Side-chain variants of a minibinder against NADH-quinone oxidoreductase subunit C

The binder covers a broad surface of bacterial NADH-quinone oxidoreductase subunit C, made up of one face of a beta sheet, an adjoining helical region and long loops toward the C terminus. The binder itself has 63 residues and three helices. All structures and binding outcomes described here come from a structure prediction model and have not been measured.

Target sequence: MLTNEIFEKLKSEFGENILECNDQQPVDHFIVVKSEKLFEICHTLRDDDDFLFDYLMSLSGMDLNENLGVVYHLYSMKLKHKLVLKVMVPKTDPKTPSVERIWRTADWHEREAYDLMGIEFTGHHNLIRILCPYDWEGHPLRKDYQTPESYHGMKTSS

Starting binder sequence: DNPPQERIIIVAKQRGVSVDVISIEVMHLLYELAEKIKGIESVNKVNTHFIEFKKKIHRFLFQ

Predicted structure:
Amino acid sequence: MLTNEIFEKLKSEFGENILECNDQQPVDHFIVVKSEKLFEICHTLRDDDDFLFDYLMSLSGMDLNENLGVVYHLYSMKLKHKLVLKVMVPKTDPKTPSVERIWRTADWHEREAYDLMGIEFTGHHNLIRILCPYDWEGHPLRKDYQTPESYHGMKTSS
Amino acid sequence: DNPPQERIIIVAKQRGVSVDVISIEVMHLLYELAEKIKGIESVNKVNTHFIEFKKKIHRFLFQ
């Protein structure tokens, strides 16, 4: 299925929780969904016979100024089709449901996005830093992040 | 598989340096990623940079 065909089918089931279909560019096709229904949408995308998205290829955090974004690159091994989902959350309360119970590989992907961008994945079994030291301050991929001068007495700049 | 933080400890032992030295090197790779994705709104370009970053991390920590 093409991105716009997936959008129409999702829209018929989830209504206003399917916010946007970006498919007018030669590349960069994606669907924007509300975080409130993300788990149910992803569960349908995995299990519906027309979708069968059994593979989460990647999960990326984005800083969109007033919002943070989470981008999910999905693939169906069986149907050989792909989909990109985007969720936007307010930077002041950046929460979205975990999808680790749908795709087990999301476990570490979500920890990475939490660690680097500060997005909270609600319901994650163990949402702790995975790359930064446990006592590192802040989320280094945010646009307003300031690199500290030192860490444990060592210079942190190149 | 070991998470990256456990790999940092292993690499520090292999090199004979403190864990903090290796952690700072990982942070430098993160700063490079942050600069590359700054101001990018393309979902495909951001994903490409994350894939490249993850390959660098894998080479640094697991090789």

The binder's first helix meets target Trp108 and the loop from Arg129 to Cys132. Its second follows the target's C-terminal loops, and its third crosses the sheet to reach target His109 and Glu112. Each variant is made from, and compared with, the best design so far, called the parent.

The first variant combines Asn2 to Ile with Ser42 to Lys, both in binder loops. Asn2 only grazes target Trp108, while Ser42 hydrogen bonds to target Asp28. Predicted affinity decreases sharply, and the parent is kept. The model cannot place this variant reliably, so its contacts are unknown. A long lysine may fit poorly where serine makes a short hydrogen bond, but the two mutations are not tested separately.

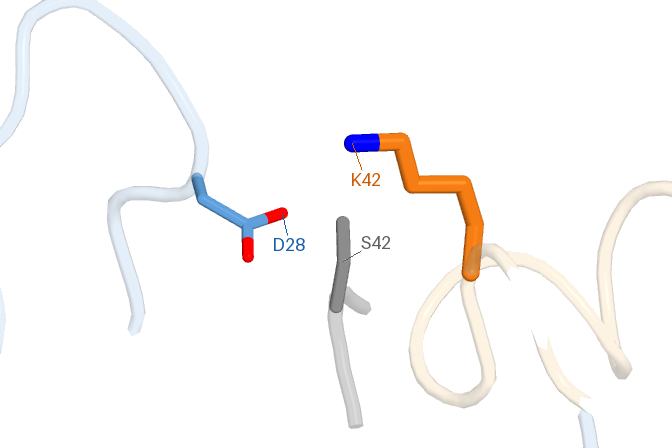
Ser42 to Lys beside target Asp28, with the variant overlaid on the parent's pose; the old side chain is gray, the new one orange and target residues blue. In every panel, a dashed line is a polar contact in that particular model; some don't hold up in repeat predictions, and the text doesn't count them.

Val21 to Trp, in the second helix, enlarges a residue that brushes target Met154. Predicted binding is unchanged, and valine stays. Tryptophan does rest against Met154, but binder Val43 and Asn44 lose packing on target Asp28, and binder Lys54 loses its bond to target His109. Gains and losses may cancel.

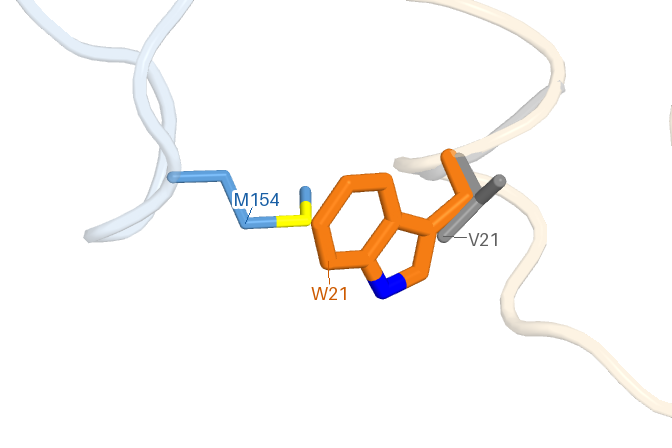
Val21 to Trp, with target Met154.

Ser23, also in the second helix, makes marginal contact with target Pro133. With Ser23 to Arg, predicted affinity increases, and the variant becomes the parent. Arginine lies against Pro133, suggesting that its long aliphatic stem covers a ring that serine can scarcely reach. The binder's N terminus also rearranges, trading some contacts for hydrogen bonds to target Arg111, Arg129 and Ile130, so the benefit may not be wholly local.

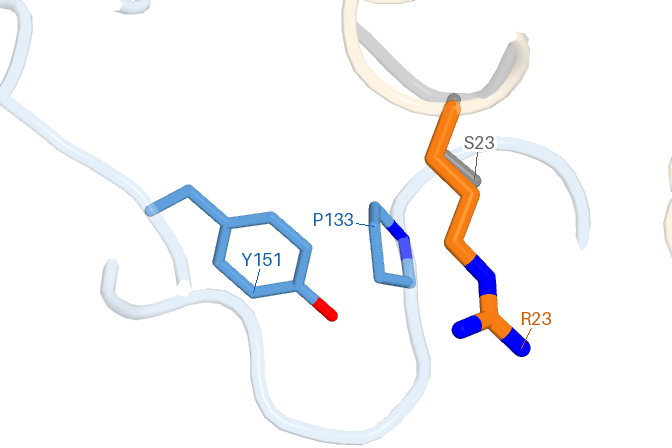
Ser23 to Arg, with target Pro133 and Tyr151.

Leu30 to Ile is paired with Glu41 to Leu. Leu30, in the second helix, sits against target Leu116, and Glu41, in the following loop, just reaches target Met62. Predicted binding is improved, and both mutations are carried forward. Ile30 touches target Pro140 as well as Leu116, and binder Phe53 now meets Leu116 too. Leu41 has only light contact with target Asp28, Met62 and Leu64. A better-fitted hydrophobic cluster is a plausible cause, although neither mutation can be credited alone.

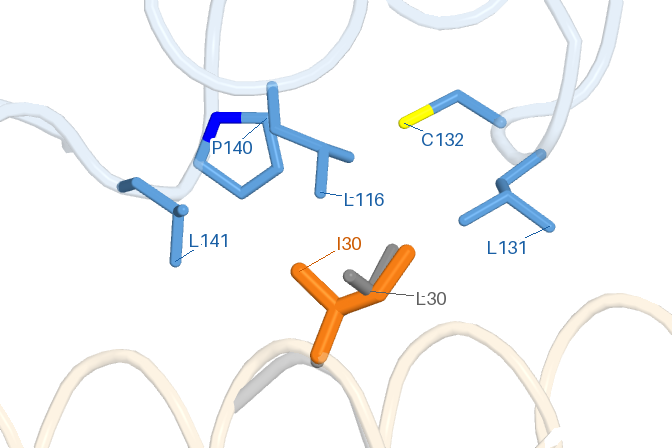
Leu30 to Ile, among target Leu116, Leu131, Cys132, Pro140 and Leu141.

Phe50 to Met replaces a third-helix ring that rests on target Ser60 and Leu141. The predicted effect is neutral, and the parent stands. Methionine only skims target Ser60 and Glu112, and binder Ala34 loses its packing against Leu141. The ring's contacts appear to be dispensable.

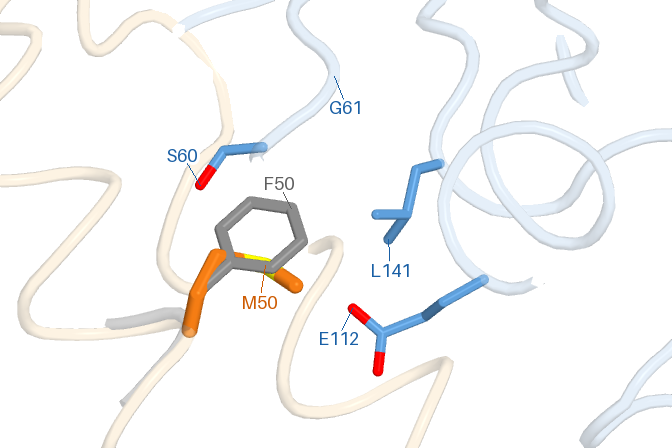
Phe50 to Met, with target Ser60, Gly61, Glu112 and Leu141.

Asn44 to Leu, early in the third helix, removes a side chain that hydrogen bonds to target Asp28 and His73. Predicted affinity holds steady, and the mutation is not adopted. Leucine lies against target Val27 and Asp28 and keeps the bond from its own backbone to Asp28. Added packing may make up for the lost polar contacts.

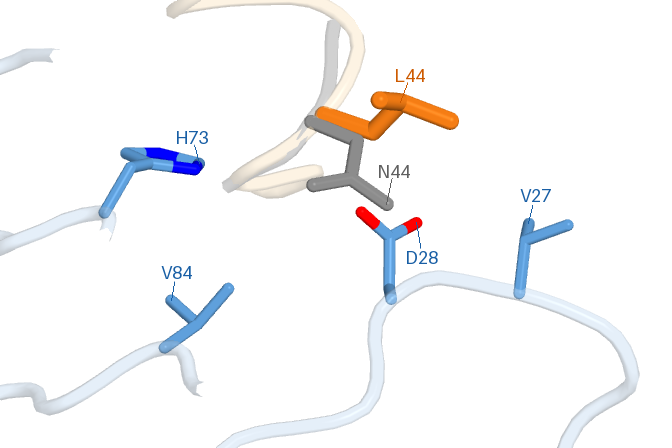
Asn44 to Leu, with target Val27, Asp28, His73 and Val84.

Asp1 to Tyr comes together with Leu33 to Trp. The backbone of the N-terminal Asp1 bonds to target Arg111, and Leu33, in the second helix, contacts target Leu141. By the model, this variant is less likely to bind, and it is set aside. Both contacts survive, and Tyr1 gains packing on target Trp108. However, binder Pro4 loses Trp108, binder Asn2 loses its bond to Arg111, and binder Ile57 loses target Leu131. One or both large rings may disturb the existing fit.

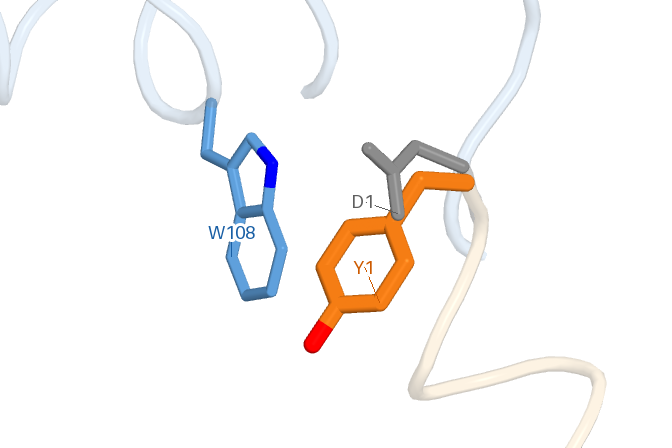
Asp1 to Tyr, with target Trp108.

Another variant joins Asn2 to Val with His28 to Asp. In the parent, Asn2 hydrogen bonds to target Arg111 and the Arg129 backbone, while His28, in the second helix, bonds to the backbone of target Thr156. Predicted binding is about the same, and neither mutation is kept. Val2 merely grazes target Trp108, and the new aspartate finds no lasting partner. These peripheral hydrogen bonds seem to add little, perhaps because water can replace them.

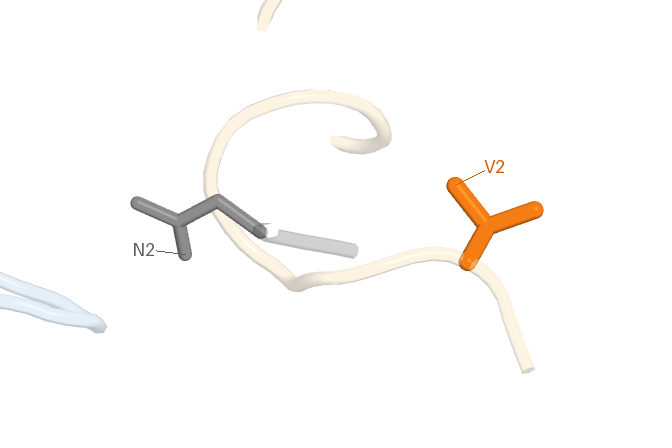
Asn2 to Val, with the parent overlaid on the variant's pose and no target residue near enough to draw.

Asn2 to Tyr alters the same residue, with its bonds to target Arg111 and Arg129, on its own. There is no appreciable change in predicted affinity, so asparagine remains. Tyrosine loses both bonds and touches target Trp108 only lightly. Tolerance of both valine and tyrosine here suggests that Ser42 to Lys is the likelier source of the first variant's large loss.

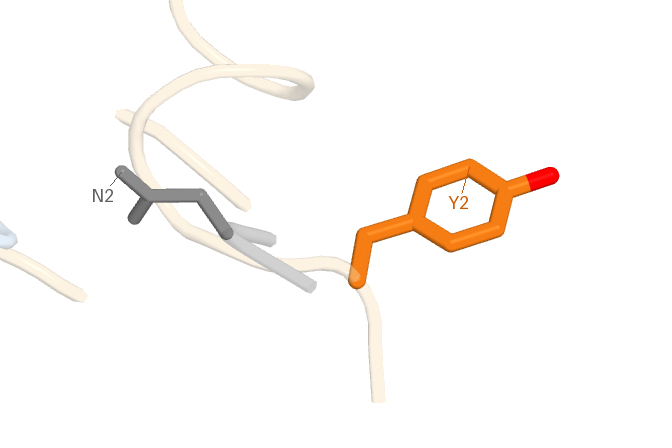
Asn2 to Tyr, with the parent superposed on the variant's pose and no target residue within drawing range.

Lys54 to Arg changes a third-helix residue that hydrogen bonds to target His109 and forms a salt bridge with target Glu112. The predicted effect is positive, making this variant the new parent. Arginine keeps the salt bridge, lies against His109, and hydrogen bonds to target Ser58 and the Leu59 backbone. Binder Phe50 also gains contact with Glu112. The broad guanidinium group probably helps by reaching the target's strand while still pairing with the acid on its helix.

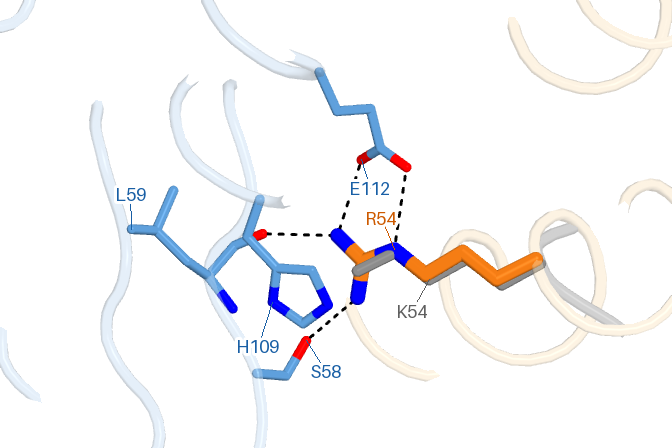
Lys54 to Arg, with target Ser58, Leu59, His109 and Glu112.

Phe50 to Leu revisits the ring that now touches target Ser60, Glu112 and Leu141. By the model, the variant is about as likely to bind as the parent, which is retained. Leucine keeps only the Ser60 contact. Together with the methionine result, this suggests that a medium-sized nonpolar side chain is enough here.

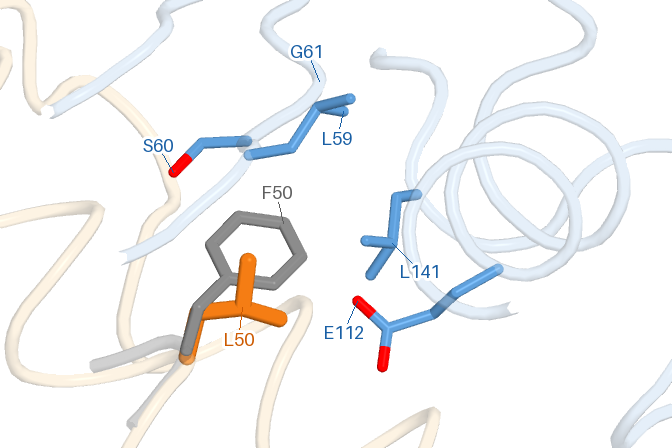
Phe50 to Leu, with target Leu59, Ser60, Gly61, Glu112 and Leu141.

Val43 to Pro and Asn47 to Ser both fall in the third helix. Val43 nestles among target Asp28, Phe30, Val71 and Val84, and Asn47 bonds to target Ser58 while touching His73. Predicted binding is unchanged, and the pair is not carried forward. Proline retains Phe30 and Val71, and serine still bonds to Ser58, so the main role of each position appears preserved.

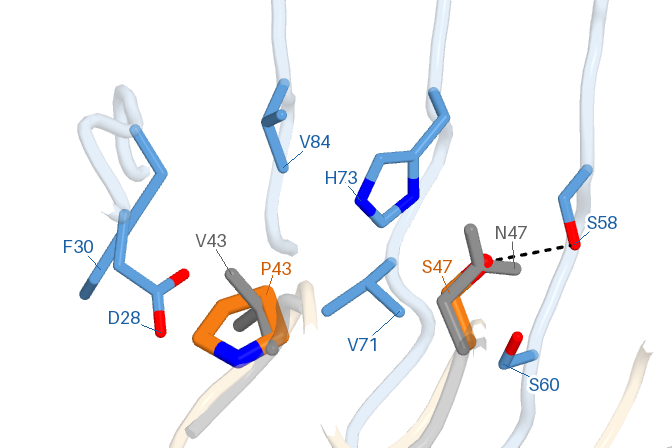
Val43 to Pro and Asn47 to Ser, with target Asp28, Phe30, Ser58, Ser60, Val71, His73 and Val84.

Ile30 to Thr is combined with Arg54 to Glu. Ile30 contacts target Leu116 and Pro140, and Arg54 engages target Ser58, Leu59, His109 and Glu112. Predicted binding is reduced, and the parent stays. Threonine keeps both contacts, but Glu54 loses the hydrogen bonds and salt bridge and brings a negative charge close to Glu112. Repulsion is a likely cause, although a polar threonine in a hydrophobic patch may also contribute.

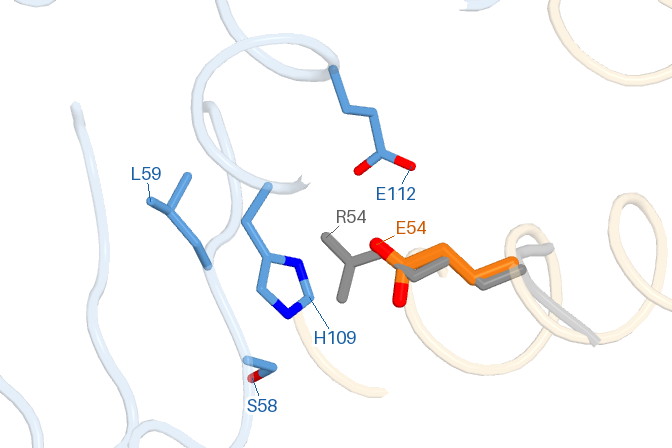
Arg54 to Glu, with target Ser58, Leu59, His109 and Glu112.

Met27 to Ile and Ala34 to Lys both lie in the second helix. Met27 touches target Cys132, Pro133, Trp136 and Pro140, whereas Ala34 hardly reaches target Pro140 and Leu141. The predicted effect is neutral, and neither is adopted. Isoleucine gives up Pro140. Lysine bonds to the backbones of target Pro140 and Arg142 and rests on Leu141, which binder Ile37 no longer contacts. The exchange may be roughly even.

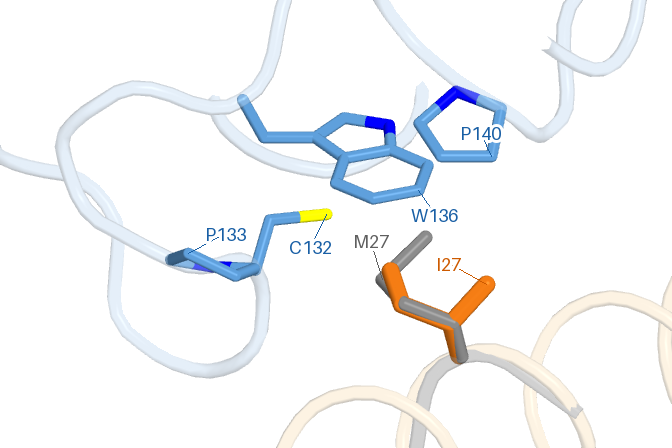
Met27 to Ile in the paired variant, with target Cys132, Pro133, Trp136 and Pro140.

Met27 to Ile is also made alone, replacing the methionine that spans that patch from target Cys132 to Pro140. Predicted affinity stays level, and methionine is retained. Isoleucine again holds Cys132, Pro133 and Trp136 without Pro140. The shorter side chain seems sufficient, which implies that the lysine in the paired variant offers little net benefit.

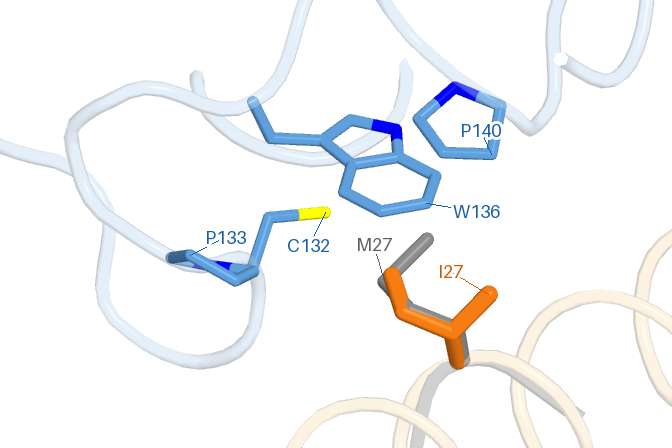
Met27 to Ile alone, with target Cys132, Pro133, Trp136 and Pro140.

Val43 to Pro, as a single mutation, changes the residue seated among target Asp28, Phe30, Val71 and Val84. The model finds binding about equally likely, and valine stays. Proline contacts just Phe30 and Val71. It is probably tolerated because this position begins the helix, where its missing backbone NH costs little.

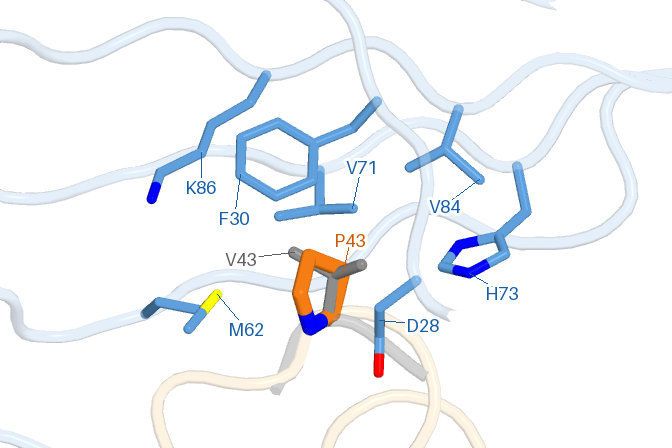
Val43 to Pro, with target Asp28, Phe30, Met62, Val71, His73, Val84 and Lys86.

Asn44 to Tyr puts a ring in place of the amide that bonds to target Asp28 and His73. Predicted binding is essentially unchanged, and the parent is kept. Tyrosine lies across target Val27, Asp28, His73 and Val84, retains its backbone bond to Asp28 and adds a bond to the target His29 backbone. As with leucine, the new contacts may only offset those lost.

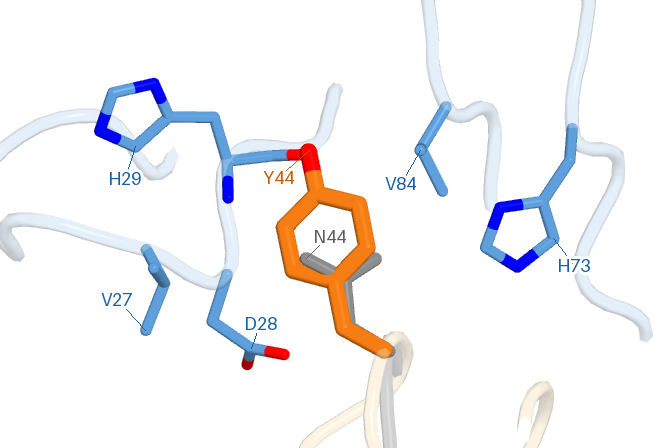
Asn44 to Tyr, with target Val27, Asp28, His29, His73 and Val84.

The best design of the series carries Ser23 to Arg, Leu30 to Ile, Glu41 to Leu and Lys54 to Arg. Its predicted binding is greatly improved over the start, and its interface is modelled with confidence.

Final binder sequence: DNPPQERIIIVAKQRGVSVDVIRIEVMHLIYELAEKIKGILSVNKVNTHFIEFRKKIHRFLFQ

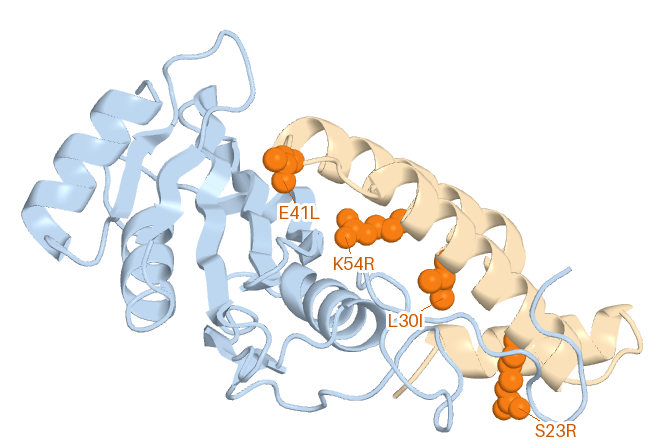
The whole final complex, with the target pale blue, the binder pale orange and side chains that differ from the start as orange spheres.

Against this target, the predictions favor a hydrophobic face with a few well-placed polar groups. Binder position 54 does best with arginine, which links target Glu112 to Ser58 and Leu59, and position 23 with arginine lying on target Pro133. Isoleucine at binder position 30, between target Leu116 and Pro140, is favored in combination with leucine at 41. Binder Leu33, Ile37, Phe53 and Ile57 extend the nonpolar face over target Leu141 and Leu131, although none is tested alone.

Binder positions 27, 43 and 50 accept the other nonpolar side chains tried, and position 47 keeps its hydrogen bond as asparagine or serine. Larger residues at 2, 21 and 44 bring no predicted gain. On the less certain evidence of paired mutations, the predictions favor keeping binder Ser42 beside target Asp28, and avoiding lysine at 42, bulky aromatics at 1 and 33 together, and an acid at 54 combined with a polar residue at 30.